# Redesigning a nanobody against a bacterial mannose transporter subunit

The target comes from subunit IIAB of the bacterial mannose-specific phosphotransferase system (PTS): MIRILIVTHGELASALKTSSKMFFGEMSDSLETIGLFPTDSPDSLQVKIKEKINEIDDGSGVLIFVDIFAGSPFNNVAIVLDELKEDHKLQCFTGVNMPLLMEALASCQTMDIESLTDHLEKVSKDTIVNLRKALDI

The starting nanobody is: QVQLVESGGGLVQPGGRLRLSCAASGFTSIIIIMQWYRQSPGTERELVAAIYANGDTTDYGDSVKGRFTISRDNAKTTVYLEMNSLKPEDTATYYCSAYHGLKDYWGRGTQVTVSS

Folding the sequences together gives this model.
Amino acid sequence: MIRILIVTHGELASALKTSSKMFFGEMSDSLETIGLFPTDSPDSLQVKIKEKINEIDDGSGVLIFVDIFAGSPFNNVAIVLDELKEDHKLQCFTGVNMPLLMEALASCQTMDIESLTDHLEKVSKDTIVNLRKALDI
Amino acid sequence: QVQLVESGGGLVQPGGRLRLSCAASGFTSIIIIMQWYRQSPGTERELVAAIYANGDTTDYGDSVKGRFTISRDNAKTTVYLEMNSLKPEDTATYYCSAYHGLKDYWGRGTQVTVSS
């Protein structure tokens, strides 16, 4: 089964996991989260990410979400992806939100990581909707 | 090709019961939300019930609370609607819907008629 790791500034990763339980219940317990807080060093973040990937990957791969396309979560995930690419199947999306996370969680048991990546890339542009335009109001 | 097929509709007397089923096929991942809607001639389509992927989080339209129960079987990719204490006002075409891939999919509907 593809495993999902969420790496963000602060509590965003853990909040996304908790909120997803309203939809998926115990299935959301498989989500792994790492938060960067003001007192943490970026170097400790890189180590945490590597250790988590090695711990959870069963050979099916790890899908990683980060909050923004910048900063320490992004930079350290990028370094880890390059370092571990021969040992693990790794993919990463930035700008994580609830619909993107939920789509990944809904699909991670039935798709391989390449198919999941293609699917998420296709739907990611639809995760944010201008509601007044969509409803003509 | 994704498909939703409703079944279990029919003619029933007031106070009777029916069980609707909606079999989903061609979906390659968990359907995040499954729902029942209904529509009678001359009315707008209204939500009857919704159920989330966890099988526990549900919502009901006010007119059916306490009489109807939604459930789902994720292994069979099927959603059910148990309808008890049926009234003539429940006469409608009942539609199954699925929220998946950030889109809504709809079945063709099944007719429920409550009359003596």
């Amino acid at each position: 089964m593809i495993r999902i790791l969420i790496v963000t500034h602060g509590e965003l990763a853990s909040a996304l996991k908790t909120s997803s339980k309203m939809f998926f219940g115990e299935m959301s317990d498989s989500l792994e989260t790492i938060g960067l807080f003001p007192t943490d060093s970026p170097d400790s973040l890189q180590v945490k990410i590597k250790e988590k990937i090695n711990e959870i990957d069963d050979g099916s791969g790890v899908l990683i979400f980060v909050d923004i396309f910048a900063g320490s979560p992004f930079n350290n995930v990028a370094i880890v992806l390059d370092e571990l690419k021969e040992d693990h199947k790794l993919q990463c999306f930035t700008g994580v939100n609830m619909p993107l996370l939920m789509e990944a969680l809904a699909s991670c048991q039935t798709m391989d990581i390449e198919s999941l990546t293609d699917h998420l890339e296709k739907v990611s542009k639809d995760t944010i909707v201008n509601l007044r335009k969509a409803l003509d109001i | 090709q994704v498909q939703l097929v409703e079944s279990g509709g029919g003619l029933v007397q007031p106070g009777g019961r029916l069980r609707l089923s909606c079999a989903a096929s061609g979906f390659t991942s968990i359907i995040i939300i499954m729902q029942w809607y209904r529509q009678s001639p001359g009315t707008e389509r209204e939500l009857v019930a919704a159920i989330y992927a966890n099988g526990d989080t549900t919502d009901y339209g006010d007119s059916v609370k306490g009489r109807f129960t939604i459930s789902r079987d994720n292994a069979k990719t099927t959603v059910y609607l148990e309808m008890n204490s049926l009234k003539p006002e429940d006469t409608a075409t009942y539609y199954c819907s699925a929220y998946h891939g950030l889109k809504d999919y709809w079945g063709r509907g099944t007719q429920v008629t409550v009359s003596s």

Every structure and outcome here is a computer prediction, with no experiment behind it. Numbering runs sequentially along each chain rather than following an antibody scheme.

The site is mostly helical. Target Phe23, Phe24, Met27, Met102 and Ala106 form a hydrophobic patch, which the binder's CDR1 and CDR2 loops cover. CDR3 reaches toward the target's acidic Glu103 and Asp126. Each variant is built on, and compared with, the best design so far: the working design.

## Ile30→Leu, Gly101→Ala, Leu102→Ala

Q: Are these swaps likely to reinforce the interaction?

A: Yes, it is predicted to strengthen, and this becomes the working design. Leu30 adds contact with target Phe24 but loses a backbone hydrogen bond to Ala106. Ala101 keeps the backbone bond to target Glu103, while the smaller Ala102 releases target Val123. Elsewhere, binder Ser29, Ile33 and Lys103 gain contacts with target Glu103, Phe23 and Asp126 respectively, suggesting that the loops settle differently.

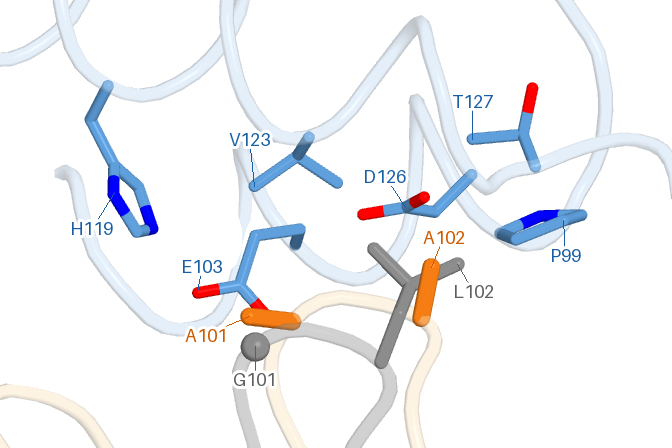
Leu102→Ala and Gly101→Ala near target Glu103, Val123 and Asp126, with old side chains gray, new ones orange and target residues blue. In every panel, a dashed line is a polar contact in that particular model; some don't hold up in repeat predictions, and the text doesn't count them.

## Ala53→Pro, Ala101→Ser, Ala102→Ile

Q: What's the binding verdict on this variant?

A: Unfavorable: weaker predicted binding. Pro53 still rests against target Phe24, and Ser101 keeps its backbone bond. Ile102 spreads onto target Pro99, Glu103 and Val123, but the contacts just gained by binder Ser29, Ile33 and Lys103 disappear. Extra bulk may shift the loops.

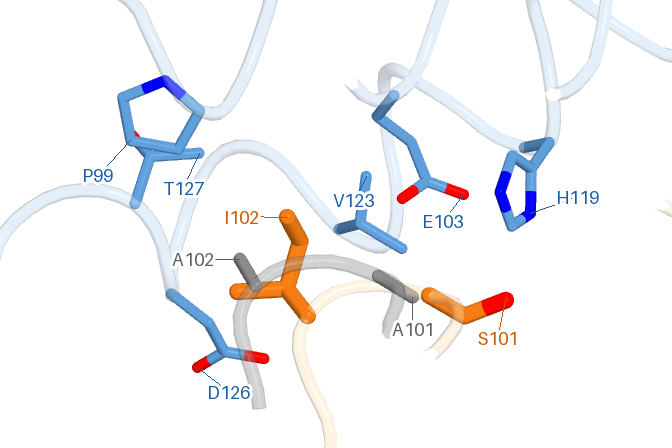
Ala102→Ile and Ala101→Ser beside target Pro99, Glu103, Val123 and Asp126.

## Ser29→Ile, Ile32→Val, Tyr52→Lys

Q: Would these swaps help or hurt the interaction?

A: Hurt, badly, in the prediction, which finds no reliable binding arrangement. Ile29 lacks the hydroxyl that bonded to target Glu103, Val32 offers less to the hydrophobic patch, and Lys52 brings charge where a ring met target Phe23. Any could contribute.

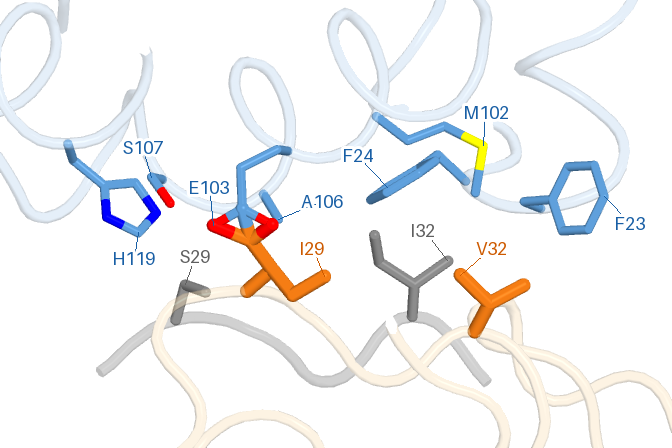
Ile32→Val and Ser29→Ile with target Phe24, Met102 and Glu103.

## Ile32→Leu, Ala53→Leu, Asn54→Ser

Q: Is this trio likely to reinforce the interaction?

A: No, it is expected to undermine it severely. All three original residues touch target Phe24, so reshaping them together may spoil the fit around that ring. The variant cannot be placed confidently enough to check.

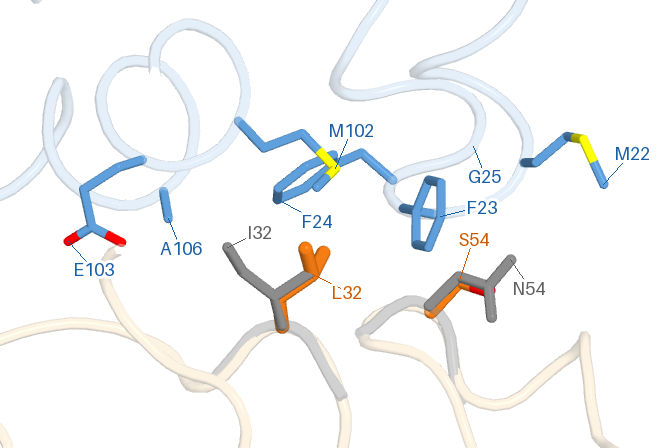
Ile32→Leu and Asn54→Ser, overlaid on the working design's pose, near target Phe23 and Phe24.

## Ser29→His, Tyr52→Gly, Tyr99→His

Q: What's the verdict on these swaps?

A: Unfavorable: far weaker predicted binding, with no dependable complex. Gly52 has no side chain to cover target Phe23, and His29 may crowd target Ala106 and Ser107. Binder Tyr99 only grazes the target, so its role is unclear.

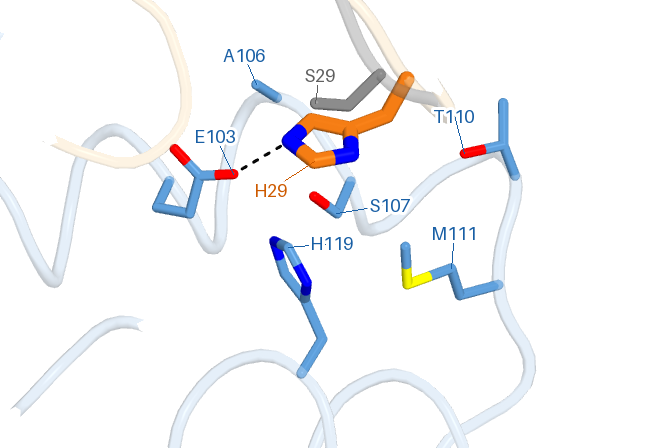
Ser29→His beside target Glu103, Ala106 and Ser107.

## Thr57→Ser, Ala101→Ser, Ala102→Leu

Q: Would this combination help or hurt?

A: Hurt, by prediction. Ser57 preserves a hydrogen bond to the backbone of target Met22, Ser101 adds one to target Glu103, and Leu102 reaches target Pro99 and Val123. However, binder Ser29 loses its hydrogen bond, and Lys103 its salt bridge to target Asp126. Again, a bulkier CDR3 accompanies losses elsewhere.

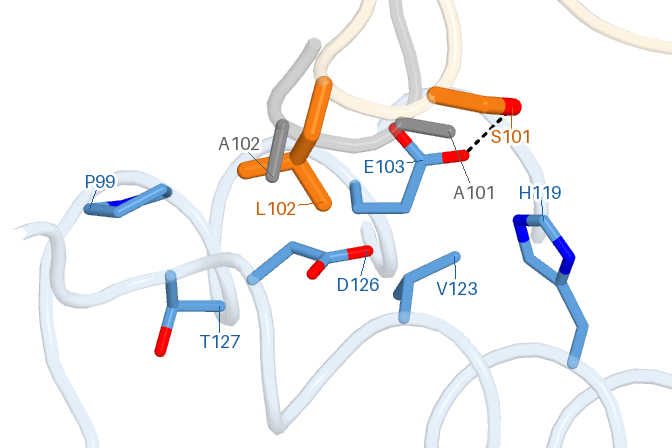
Ala102→Leu and Ala101→Ser among target Pro99, Glu103, Val123 and Thr127.

## Ser29→Glu, Tyr52→Arg, Ala101→Tyr

Q: Is the interaction likely to be reinforced here?

A: No, it is predicted to be greatly undermined, and the binder's placement becomes uncertain. Glu29 could repel target Glu103, Tyr101 could crowd that same residue, and Arg52 puts charge beside target Phe23.

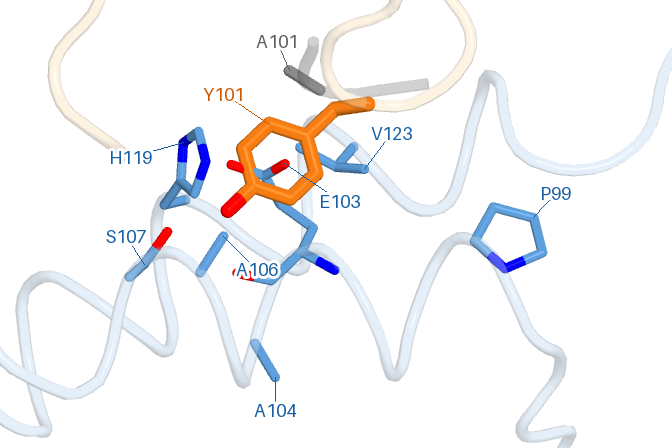
Ala101→Tyr, overlaid on the working design's pose, near target Glu103, His119 and Val123.

## Ser29→Gly, Ile33→Leu, Ala101→Ser

Q: What's the binding verdict this time?

A: Unfavorable: weaker modelled binding. Gly29 gives up the hydrogen bond to target Glu103, and Leu33 slips off target Phe23. New contacts, from Ser101 to target Glu103 and from Tyr52 to target Met22, apparently fail to compensate.

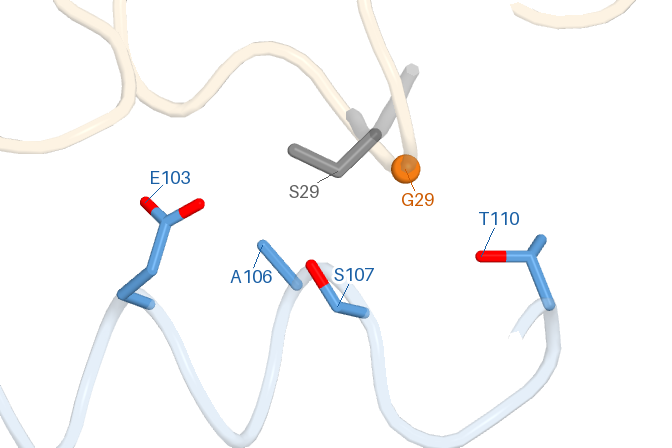
Ser29→Gly with target Glu103, Ala106, Ser107 and Thr110.

## Thr28→Arg, His100→Tyr, Ala101→Lys

Q: Would these swaps help or hurt binding?

A: Hurt, heavily, according to a prediction that yields no convincing complex. Binder Thr28 and His100 only brush the target, so their contacts explain little. Lysine might seem suited to target Glu103, but position 101 binds it through the backbone and may lack room for a long side chain.

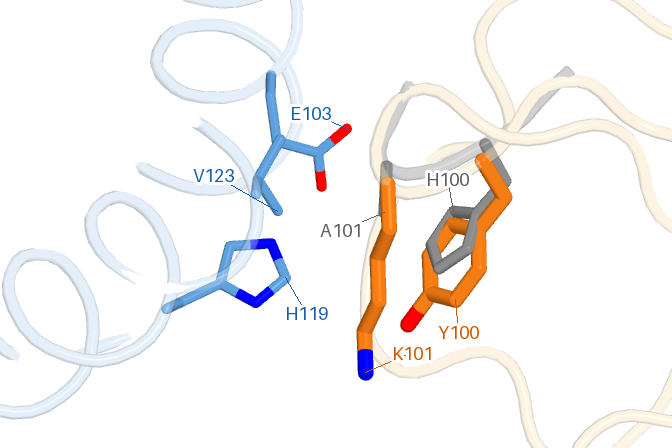
Ala101→Lys and His100→Tyr near target Glu103, His119 and Val123.

## Ser29→Gly, Asn54→Ile, Ala102→Gly

Q: Is this set likely to reinforce the interaction?

A: No, computed binding is far weaker, with no trustworthy arrangement. Branched Ile54 may disturb the backbone hydrogen bond to target Phe23. Gly102 removes the methyl group facing target Asp126 and Thr127, and both glycines could loosen their loops.

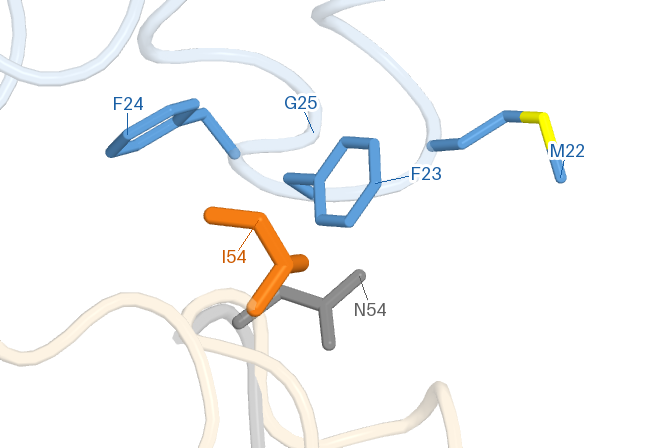
Asn54→Ile, overlaid on the working design's pose, beside target Phe23, Phe24 and Gly25.

## Thr28→Leu, Tyr52→Val, His100→Lys

Q: What's the verdict on this combination?

A: Favorable: stronger predicted binding, and all three swaps join the working design. Where histidine grazed target Glu103, Lys100 lies against it and forms a salt bridge, a plausible source of the gain. Leu28 makes a backbone hydrogen bond to target Thr110, and Val52 maintains contact with target Phe23 without an aromatic ring. Binder Ser29 switches its hydrogen bond to target Ser107.

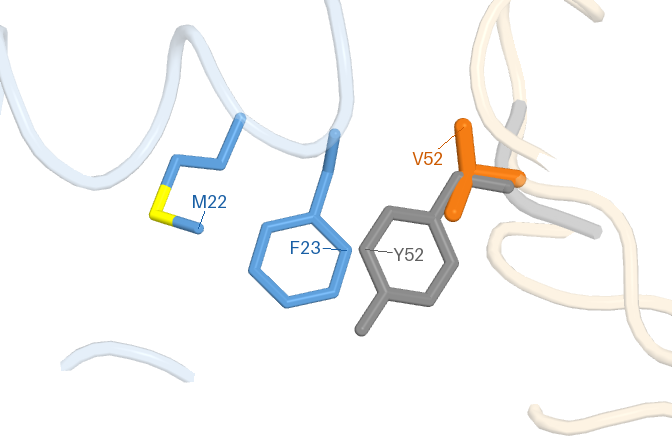
Tyr52→Val beside target Met22 and Phe23.

## Val52→Gly, Tyr99→Pro, Lys103→Arg

Q: Would this trio help or hurt?

A: Hurt, sharply, in a prediction that leaves the binder's position unresolved. Gly52 removes the side chain touching target Phe23, and Pro99 may distort CDR3. Arg103 keeps the charge that paired with target Asp126 but changes its shape.

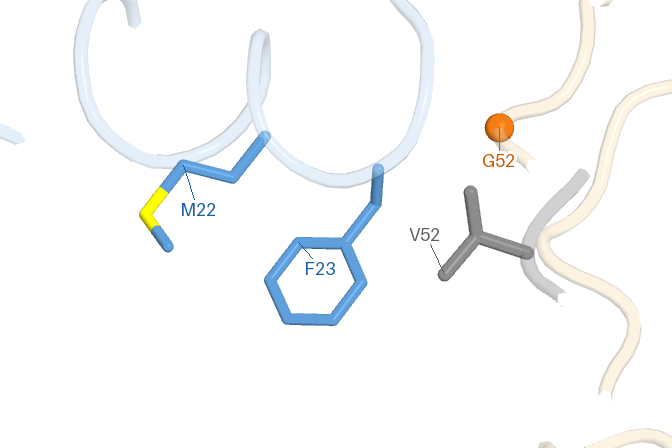
Val52→Gly beside target Met22 and Phe23.

## Ile32→Leu, Tyr99→Met, Lys100→Asn

Q: Are these swaps likely to reinforce binding?

A: No, it is predicted to weaken greatly, and no reliable complex emerges. Neutral Asn100 cannot keep the salt bridge to target Glu103. Leu32 changes the branching against target Phe24 and Met102, while Met99 replaces a ring at the interface's edge.

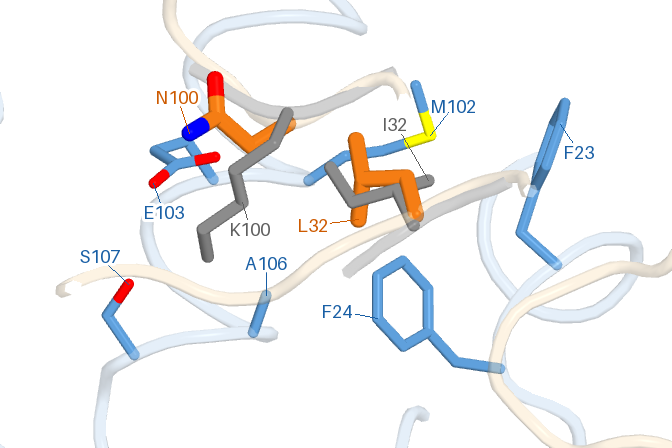
Ile32→Leu and Lys100→Asn, overlaid on the working design's pose, near target Phe24, Met102 and Glu103.

## Ser29→Gly, Asn54→Ser, Asp104→Ile

Q: What's the binding verdict here?

A: Favorable: stronger computed binding, making this the working design. Gly29 drops its hydrogen bond to target Ser107, and binder Lys100 picks one up. Ser54 preserves the contacts with target Phe23 and Phe24. Binder Ile32 gains target Ala106, while Leu30 leaves target Met27. Position 104 has no lasting target contact before or after, so contacts cannot explain its part.

Gly29 and Ser54 both appear in earlier losing variants, a reminder that a failed combination does not condemn each swap.

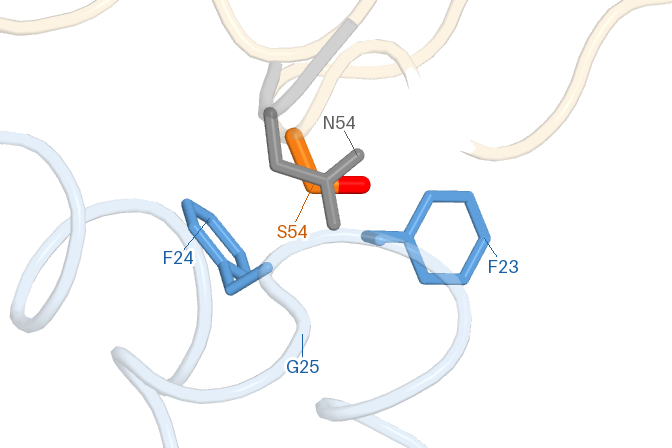
Asn54→Ser beside target Phe23, Phe24 and Gly25.

## Leu30→Met, Ile33→Val, Tyr99→Lys

Q: Would these swaps help or hurt the interaction?

A: Hurt, by a large predicted margin. Met30 trades target Phe24 for Met27, Val33 still touches target Phe23, and Lys99 makes no lasting contact. Binder Ile32 and Ala102 lose target Ala106 and Thr127 respectively. These modest changes do not fully explain so large a drop.

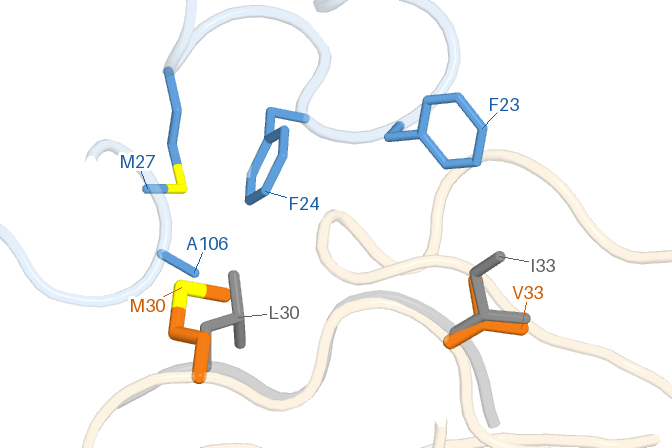
Leu30→Met and Ile33→Val with target Phe23, Phe24, Met27 and Ala106.

## Gly29→Ala, Tyr99→Leu, Lys103→Glu

Q: Is this variant likely to reinforce the interaction?

A: No, it is expected to undermine it severely, and the binder cannot be placed reliably. Glu103 on the binder reverses the charge that paired with target Asp126, inviting repulsion. Ala29 adds a methyl near target Ser107, and Leu99 again removes the tyrosine ring.

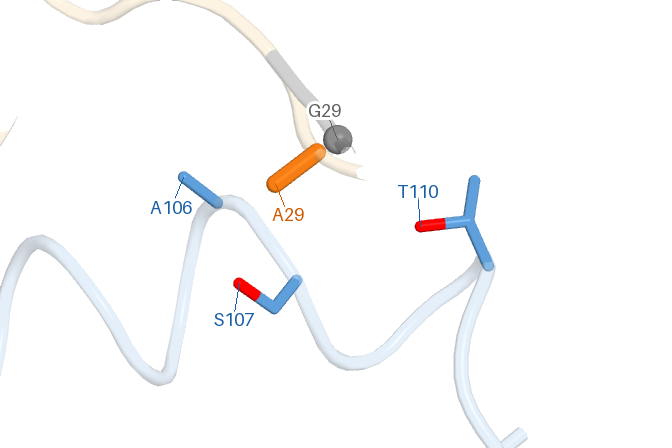
Gly29→Ala near target Ala106, Ser107 and Thr110.

## The final design

The best design overall is: QVQLVESGGGLVQPGGRLRLSCAASGFLGLIIIMQWYRQSPGTERELVAAIVASGDTTDYGDSVKGRFTISRDNAKTTVYLEMNSLKPEDTATYYCSAYKAAKIYWGRGTQVTVSS

It carries Thr28→Leu, Ser29→Gly, Ile30→Leu, Tyr52→Val, Asn54→Ser, His100→Lys, Gly101→Ala, Leu102→Ala and Asp104→Ile. Its predicted binding is far better than the starting nanobody's, with moderate confidence in the modelled interface.

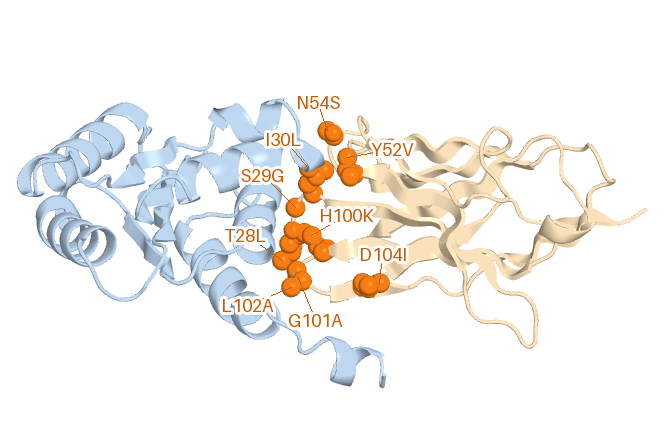
The final complex, with the target pale blue, the binder pale orange and side chains that differ from the start as orange spheres.

## What this target wants

Because the swaps come in groups, preferences at single positions are inferences.

The predictions favor hydrophobic cover for the target's patch: binder Leu30 and Ile32 against Phe24 and Ala106, and binder Ile33 and Val52 against Phe23. Small Ala53 and Ser54 add backbone hydrogen bonds to target Phe23, while Leu28 rests against target Met111.

They also favor well-placed positive charge, with binder Lys100 pairing with target Glu103 and binder Lys103 with target Asp126. Between those lysines, alanines at 101 and 102 fare best.

On the binder, the predictions discourage enlarging those alanines, replacing Ile32 or either lysine, and putting glycine or a positive charge at 52. Tyr99 is also worth keeping: although it hardly meets the target, every variant replacing it is predicted to bind far worse.